The target was an Hpt domain-containing protein from Desulfocapsaceae. Hpt domains typically relay phosphoryl groups in two-component signaling. The site was a largely helical surface with a short stretch of loop, mixing hydrophobic and polar side chains.

Target sequence: MATAEWNTGCMAIPKEERIEQIQEYLVEKFHLPREQISEMLPNFIGALVSHMDKLDVAFRSGDLIALGRAGHTMKGALLNLGINDCVDIAFELEQKGKAMDTTTDYSALLGELRERLGGLIR

The binder was a nanobody (VHH), which started as: QVQLQESGGGLVQTGGSLRLSCKASGRDFRGYSMAWSRQAPGKQREFVASIQWSNGNTYYSGSVKGRFTVSRDNAKETVYLQMNDLKPEDSAVYYCAAGSYGGPLLAPEAADYWGRGTQVTVSS

The two are predicted to dock like this:
Amino acid sequence: MATAEWNTGCMAIPKEERIEQIQEYLVEKFHLPREQISEMLPNFIGALVSHMDKLDVAFRSGDLIALGRAGHTMKGALLNLGINDCVDIAFELEQKGKAMDTTTDYSALLGELRERLGGLIR
Amino acid sequence: QVQLQESGGGLVQTGGSLRLSCKASGRDFRGYSMAWSRQAPGKQREFVASIQWSNGNTYYSGSVKGRFTVSRDNAKETVYLQMNDLKPEDSAVYYCAAGSYGGPLLAPEAADYWGRGTQVTVSS
């Protein structure tokens, strides 16, 4: 099951702070020019919204293999942006979905992922 | 069998040009993003350039922007890296990678497939 360590204290990372963290990560990890980052970042964040929607669709369909594949896609996007506090949740969705595990509370995992991403996907 | 095969490496003088190719086979890569990374001896593998297959958007490390161009030929299932104005610090093994998550491929951890690499050596 997903952990809730970052949920304690009822505090979420403000969207602007999360964006600054992503920008710093992209500069430090990949040496991307800051102008390129500014131009590309809205598209990267918009893709997170799309990936979250695809996870929801796969969950509602009951197709656990599709859900696992959507989890893989989200994991890749999160790794590229350095949003590591969410990677474990996406990885669990991927692993459990691909294994067709019927005992996993996928709704809880999706809810946790949505909450941690917060303002990035509003 | 999914395979990424790099070619086109070699020895070139400072200021010269090379074009690397990455032939992708064994599945349909239309939903994938492709990337080039490089690793010099004693250094960590570093991002060079990326191209999203679906829309053609490209991204470059600041160290190569303006000198290198990534492109694709969908009919040949091949991604290219045109390297101009080469410098000794560009010497490395260049690797091709592919990832299926629908966004740009930047992080090595996000790649599903890697090639074996091709050596580029730029002499002074």
């Amino acid at each position: 099951m997903a952990t809730a360590e970052w949920n304690t204290g009822c505090m979420a990372i403000p969207k602007e702070e999360r964006i600054e963290q992503i920008q710093e990560y992209l500069v430090e990890k990949f040496h991307l020019p800051r102008e390129q980052i500014s131009e590309m970042l809205p598209n990267f964040i918009g893709a997170l919204v799309s990936h979250m929607d695809k996870l929801d669709v796969a969950f509602r369909s009951g197709d656990l293999i599709a859900l696992g594949r959507a989890g893989h896609t989200m994991k890749g996007a999160l790794l590229n942006l350095g949003i590591n506090d969410c990677v474990d949740i996406a990885f669990e969705l991927e692993q459990k979905g691909k294994a067709m595990d019927t005992t996993t509370d996928y709704s809880a995992l999706l809810g946790e992922l949505r909450e941690r991403l917060g303002g990035l996907i509003r | 069998q999914v395979q990424l095969q790099e070619s086109g490496g070699g020895l070139v003088q400072t200021g010269g040009s090379l074009r690397l190719s990455c032939k992708a086979s064994g599945r349909d890569f239309r939903g994938y993003s492709m990337a080039w990374s490089r690793q010099a001896p004693g250094k960590q593998r570093e991002f060079v350039a990326s191209i999203q297959w679906s829309n053609g958007n490209t991204y470059y490390s600041g160290s190569v922007k303006g000198r290198f161009t990534v492109s694709r030929d969908n009919a040949k299932e091949t991604v290219y890296l045109q390297m101009n104005d080469l410098k000794p610090e560009d010497s490395a093994v260049y690797y091709c990678a592919a990832g299926s998550y629908g966004g740009p491929l930047l992080a090595p951890e996000a790649a599903d497939y890697w090639g074996r690499g091709t050596q580029v050596t730029v002499s002074s």

Residues are numbered sequentially along each chain, not by an antibody scheme. All structures were computed rather than measured, and whether a change strengthened, weakened or maintained binding was likewise predicted computationally.

In the starting model, the binder's CDR3 loop lay against target residues including F30, F44, H72, L79 and N80, while CDR2 and the framework met the stretch from F30 to M40. Each round modified the baseline, meaning the best design so far.

## Round 1: D112->S

The CDR3 change D112->S was disfavored by the calculation and was dropped. The aspartate had hydrogen-bonded to target H72, which serine only grazed, and binder A107 stopped packing against target N80. Serine, shorter and uncharged, was probably a poorer partner for the histidine.

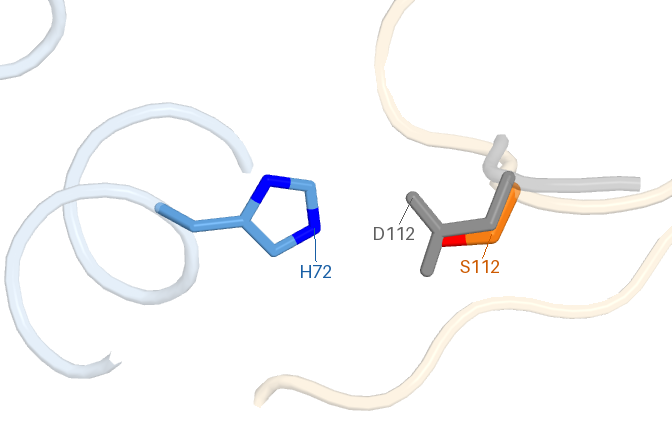
D112->S beside target H72, with the old side chain in gray, the new one in orange and target residues in blue. Only one of the repeated predictions is pictured each time, with dashes for its possible hydrogen bonds; a bond that most other predictions lack is treated as absent in the text.

## Round 2: W53->A/P108->A

W53->A/P108->A scored above the starting design and became the baseline. Position 53 in CDR2 had no lasting target contact before or after, and position 108 in CDR3 gave up only a faint touch on target F30. Nearby, binder L106 gained packing against target N80, and A107 against target L79, although Y101 lost a backbone hydrogen bond to target H51. Removing the rigid proline may have let CDR3 settle differently, but neither change was tested alone.

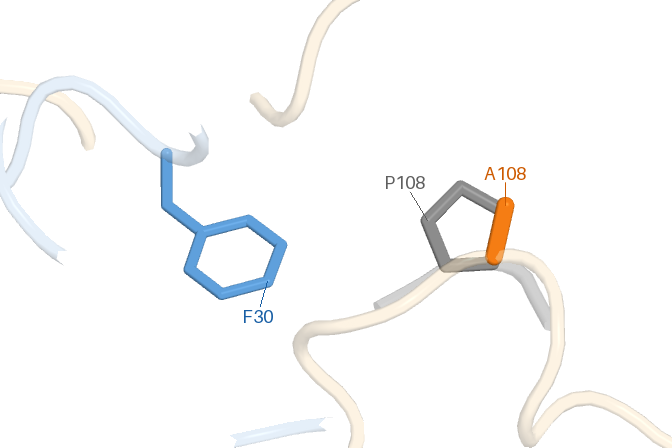
P108->A with target F30.

## Round 3: L106->Y/D112->S

L106->Y/D112->S brought a large predicted loss and was discarded. Tyrosine kept the leucine's contacts with target F30, F44 and N80 and also reached L26, L32 and M40. Position 112 only brushed target H72, whether as aspartate or serine, and binder A107 came away from target L79.

D112->S alone had cost less on the earlier baseline, so the bulky, more polar tyrosine may have suited this hydrophobic patch poorly. Wider contact did not guarantee a better prediction.

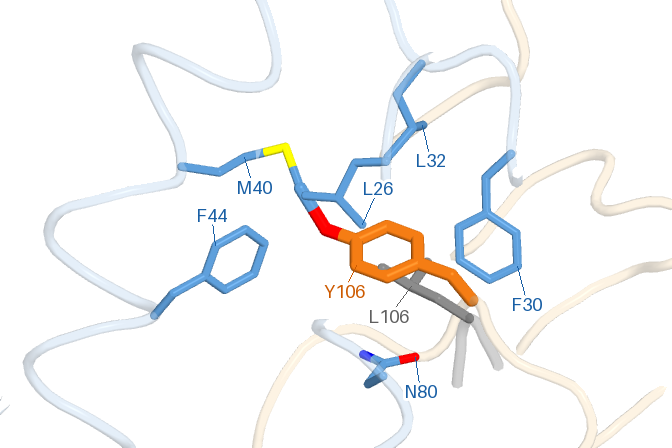
L106->Y among target L26, F30, L32, M40, F44 and N80.

## Round 4: Y59->L/Y101->H

With Y59->L/Y101->H, predicted binding was about unchanged, and the baseline stood. In CDR2, leucine preserved the packing against target Q36 and M40 and added F44, which binder L106 released. In CDR3, histidine kept the hydrogen bond to target N80, lost contact with A77 and made a backbone hydrogen bond to H51. Each replacement seemed to cover much of its tyrosine's role, though opposing effects could also have canceled.

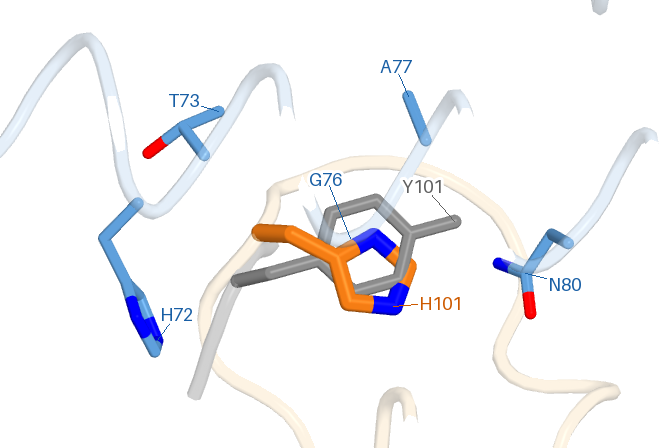
Y101->H with target H72, T73, G76, A77 and N80.

## Round 5: E109->F/D112->S

The calculation strongly disfavored E109->F/D112->S, and neither change was kept. Binder E109 had rested against target L79, with D112 just reaching H72. The variant could not be placed reliably on the target, so there were no trustworthy new contacts to explain the loss.

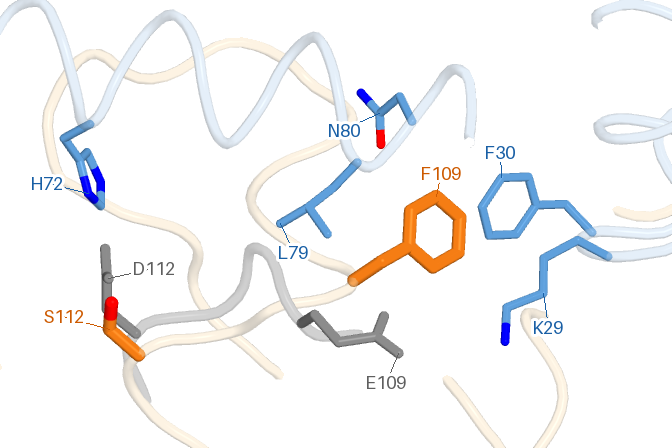
E109->F/D112->S overlaid on the baseline's pose, near target K29, F30, H72, L79 and N80.

## Round 6: Q52->E/A53->G

Q52->E/A53->G scored about level with the baseline and was not adopted. Neither CDR2 position engaged the target consistently in either design, which probably explains why an added charge and a more flexible backbone made little difference.

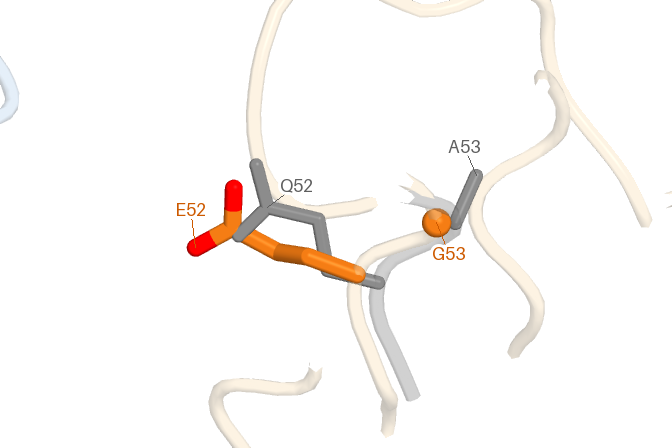
Q52->E/A53->G, with no target residue close enough to be drawn.

## Round 7: T58->Y/Y59->E

T58->Y/Y59->E was predicted to bind much more weakly and was rejected. Position 58 still only skimmed target Q36, and glutamate at 59 still lay against Q36 and M40, while binder L106 lost its packing against target N80. A plausible cost was placing a carboxylate, which prefers water, against a hydrophobic methionine. The added bulk at 58 could also have contributed.

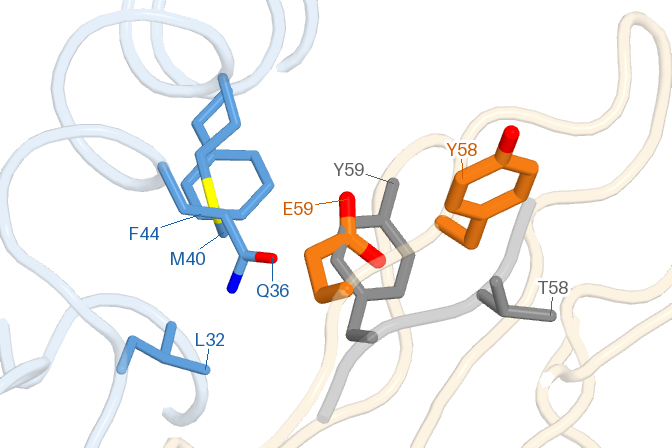
T58->Y/Y59->E with target L32, Q36, M40 and F44.

## Round 8: G31->D/S100->D

A predicted gain came with G31->D/S100->D, and both changes were carried forward. Binder position 31, in CDR1, made no persistent contact in either form. In CDR3, the serine's hydrogen bond to target H72 gave way to one involving the backbone, and binder Y59 gained contact with target F44. An acidic residue may have suited the surroundings of H72, with target R69 nearby, but the contributions of the two aspartates could not be separated.

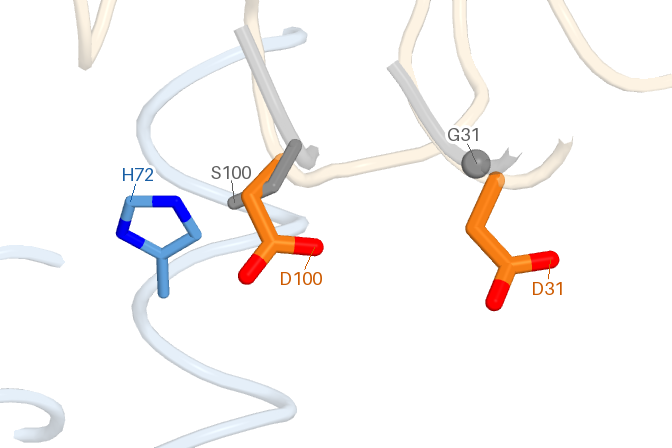
G31->D/S100->D with target H72.

## Round 9: L105->S/E109->V

L105->S/E109->V made a far poorer predicted binder and was set aside. Both new CDR3 side chains contacted target F30, and valine stayed against L79. However, the salt bridge that E109 made with target K29 in this baseline disappeared, as did the hydrogen bonds from binder Y101, P104 and L106 to target N80.

L105 itself had hardly reached N80. The changes therefore seem to have disturbed the loop shape that presented neighboring residues to that asparagine.

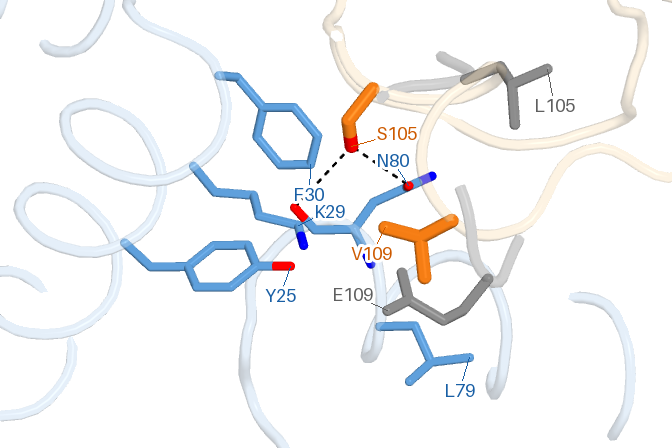
L105->S/E109->V with target Y25, K29, F30, L79 and N80.

## Round 10: T58->S/D100->K

T58->S/D100->K scored below the baseline, which was retained. Position 58 remained at the fringe of target Q36. Lysine at 100 lost the backbone hydrogen bond to target H72 and only grazed H72 and T73, while binder Y59 left target F44. Reversing the charge was the likelier cause, although it was not isolated.

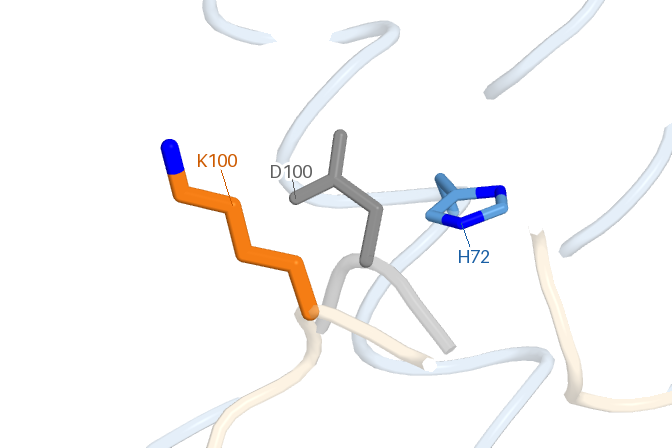
D100->K beside target H72.

## Round 11: G99->S

The G99->S variant was predicted to bind more tightly and became the baseline. Glycine had made no stable contact, and serine only brushed target H72. The larger differences lay along CDR3: D100 gained a hydrogen bond to target H72, Y101 packed against target N80, and P104 reached target M40. In exchange, binder Y59 and L106 lost some packing.

This single change apparently acted through its neighbors, perhaps because serine restricted a backbone that glycine had left flexible.

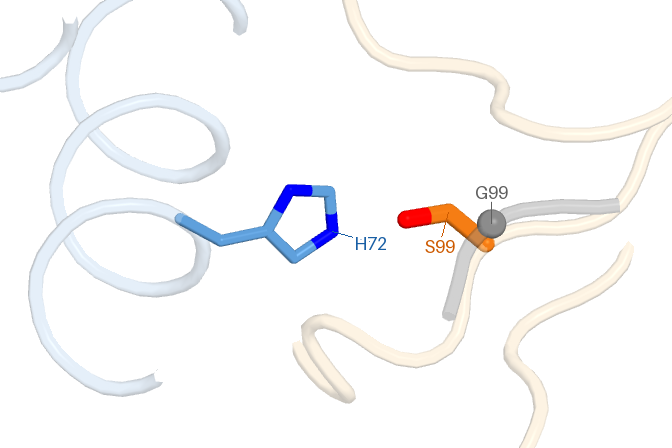
G99->S beside target H72.

## Round 12: Y59->Q/E109->R

The calculation was essentially indifferent to Y59->Q/E109->R, so the baseline stayed. Glutamine held on to target M40 but not Q36, and arginine lay against target L79 as glutamate had. Both glutamate and arginine have a hydrocarbon stem that can rest on a leucine, which may have mattered more here than the sign of the charge.

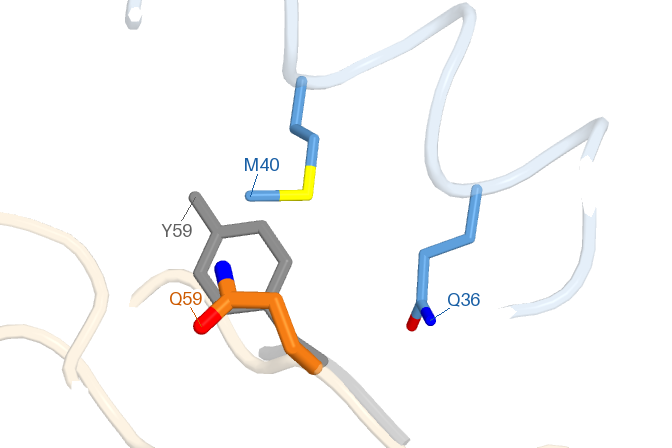
Y59->Q with target Q36 and M40.

## Round 13: S99->Q/Y101->V

S99->Q/Y101->V gave a predicted loss and was not kept. The tyrosine had covered target G76, A77 and N80 and hydrogen-bonded to N80, whereas valine met only T73. Glutamine at 99 made only glancing contacts, and binder D100 lost its hydrogen bond to target H72. Valine probably lacked the reach and polar group that both tyrosine and histidine offered, though glutamine may also have displaced the loop.

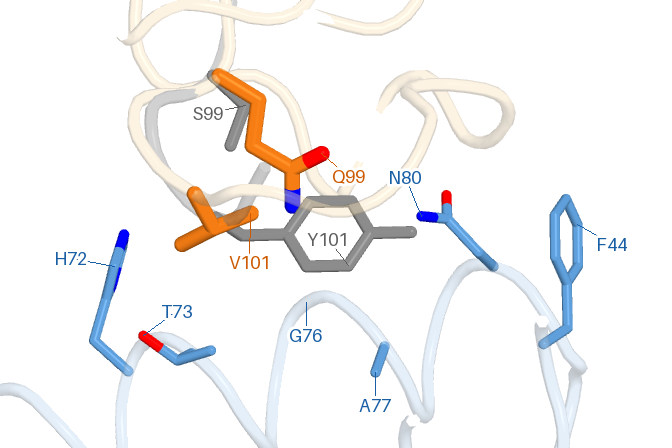
S99->Q/Y101->V with target F44, H72, T73, G76, A77 and N80.

## Round 14: D100->E

D100->E left predicted binding about where it was, and aspartate was retained. The longer glutamate gave up the hydrogen bond to target H72, and binder Y101 lost its hydrogen bond and packing with target N80. Those contacts alone did not explain the even result. Keeping the negative charge may have mattered more than any particular bond.

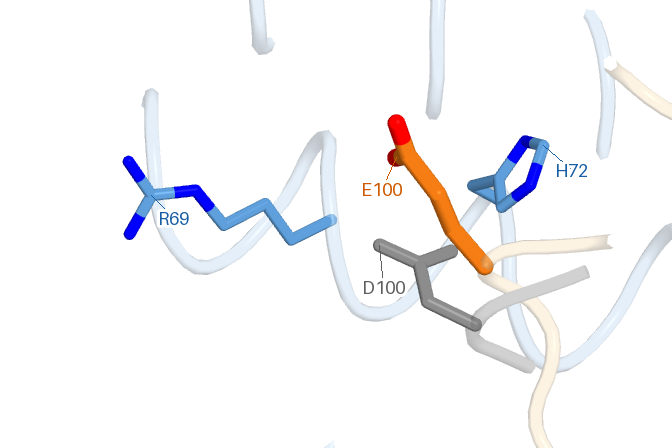
D100->E with target R69 and H72.

## Round 15: A110->Y

A110->Y scored far below the baseline and was discarded. Tyrosine contacted target L79 just as alanine had, but binder E109 moved off L79 and formed a salt bridge with target K29. Binder D100 lost its hydrogen bond to target H72, and Y101 its packing against target N80. The ring was probably too large to fit without rearranging CDR3.

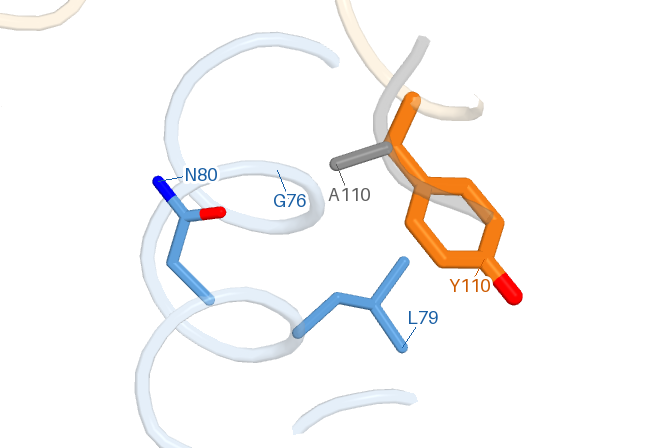
A110->Y with target G76, L79 and N80.

## The final design and its lessons

The best design came from round 11 and carried G31->D/W53->A/G99->S/S100->D/P108->A. It was predicted to bind far more tightly than the starting nanobody, with a confidently modeled interface.

Final sequence: QVQLQESGGGLVQTGGSLRLSCKASGRDFRDYSMAWSRQAPGKQREFVASIQASNGNTYYSGSVKGRFTVSRDNAKETVYLQMNDLKPEDSAVYYCAASDYGGPLLAAEAADYWGRGTQVTVSS

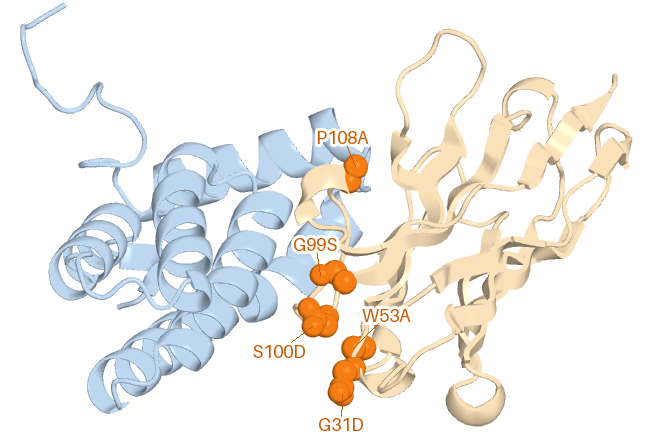
The final complex, with the target in pale blue, the binder in pale orange and side chains that differ from the start as orange spheres.

The predictions favored a CDR3 organized around target N80, which hydrogen-bonded to binder Y101 and to the backbone at P104, L106 and A107. Those last residues also supplied nonpolar side chains for the patch formed by target F30, M40 and F44, while binder D100 and D112 engaged target H72. The framework took part too, though it was never varied: F47 lay against target F30 and L32, and the backbones of Y60 and G62 bonded to target Q36 and H31, respectively.

On the binder, the calculations preferred serine over glycine at 99, either acidic residue at 100, a small alanine at 110 and aspartate at 112. Paired changes suggested, less firmly, an uncharged residue at 59, a ring able to hydrogen-bond at 101, leucines at 105 and 106, alanine at 108 and a long, flexible side chain at 109.

The designs to avoid, by these predictions, were those with an aromatic ring at 106, 109 or 110, glutamate at 59 or lysine at 100, and those that gave up CDR3's backbone hydrogen bonds to target N80.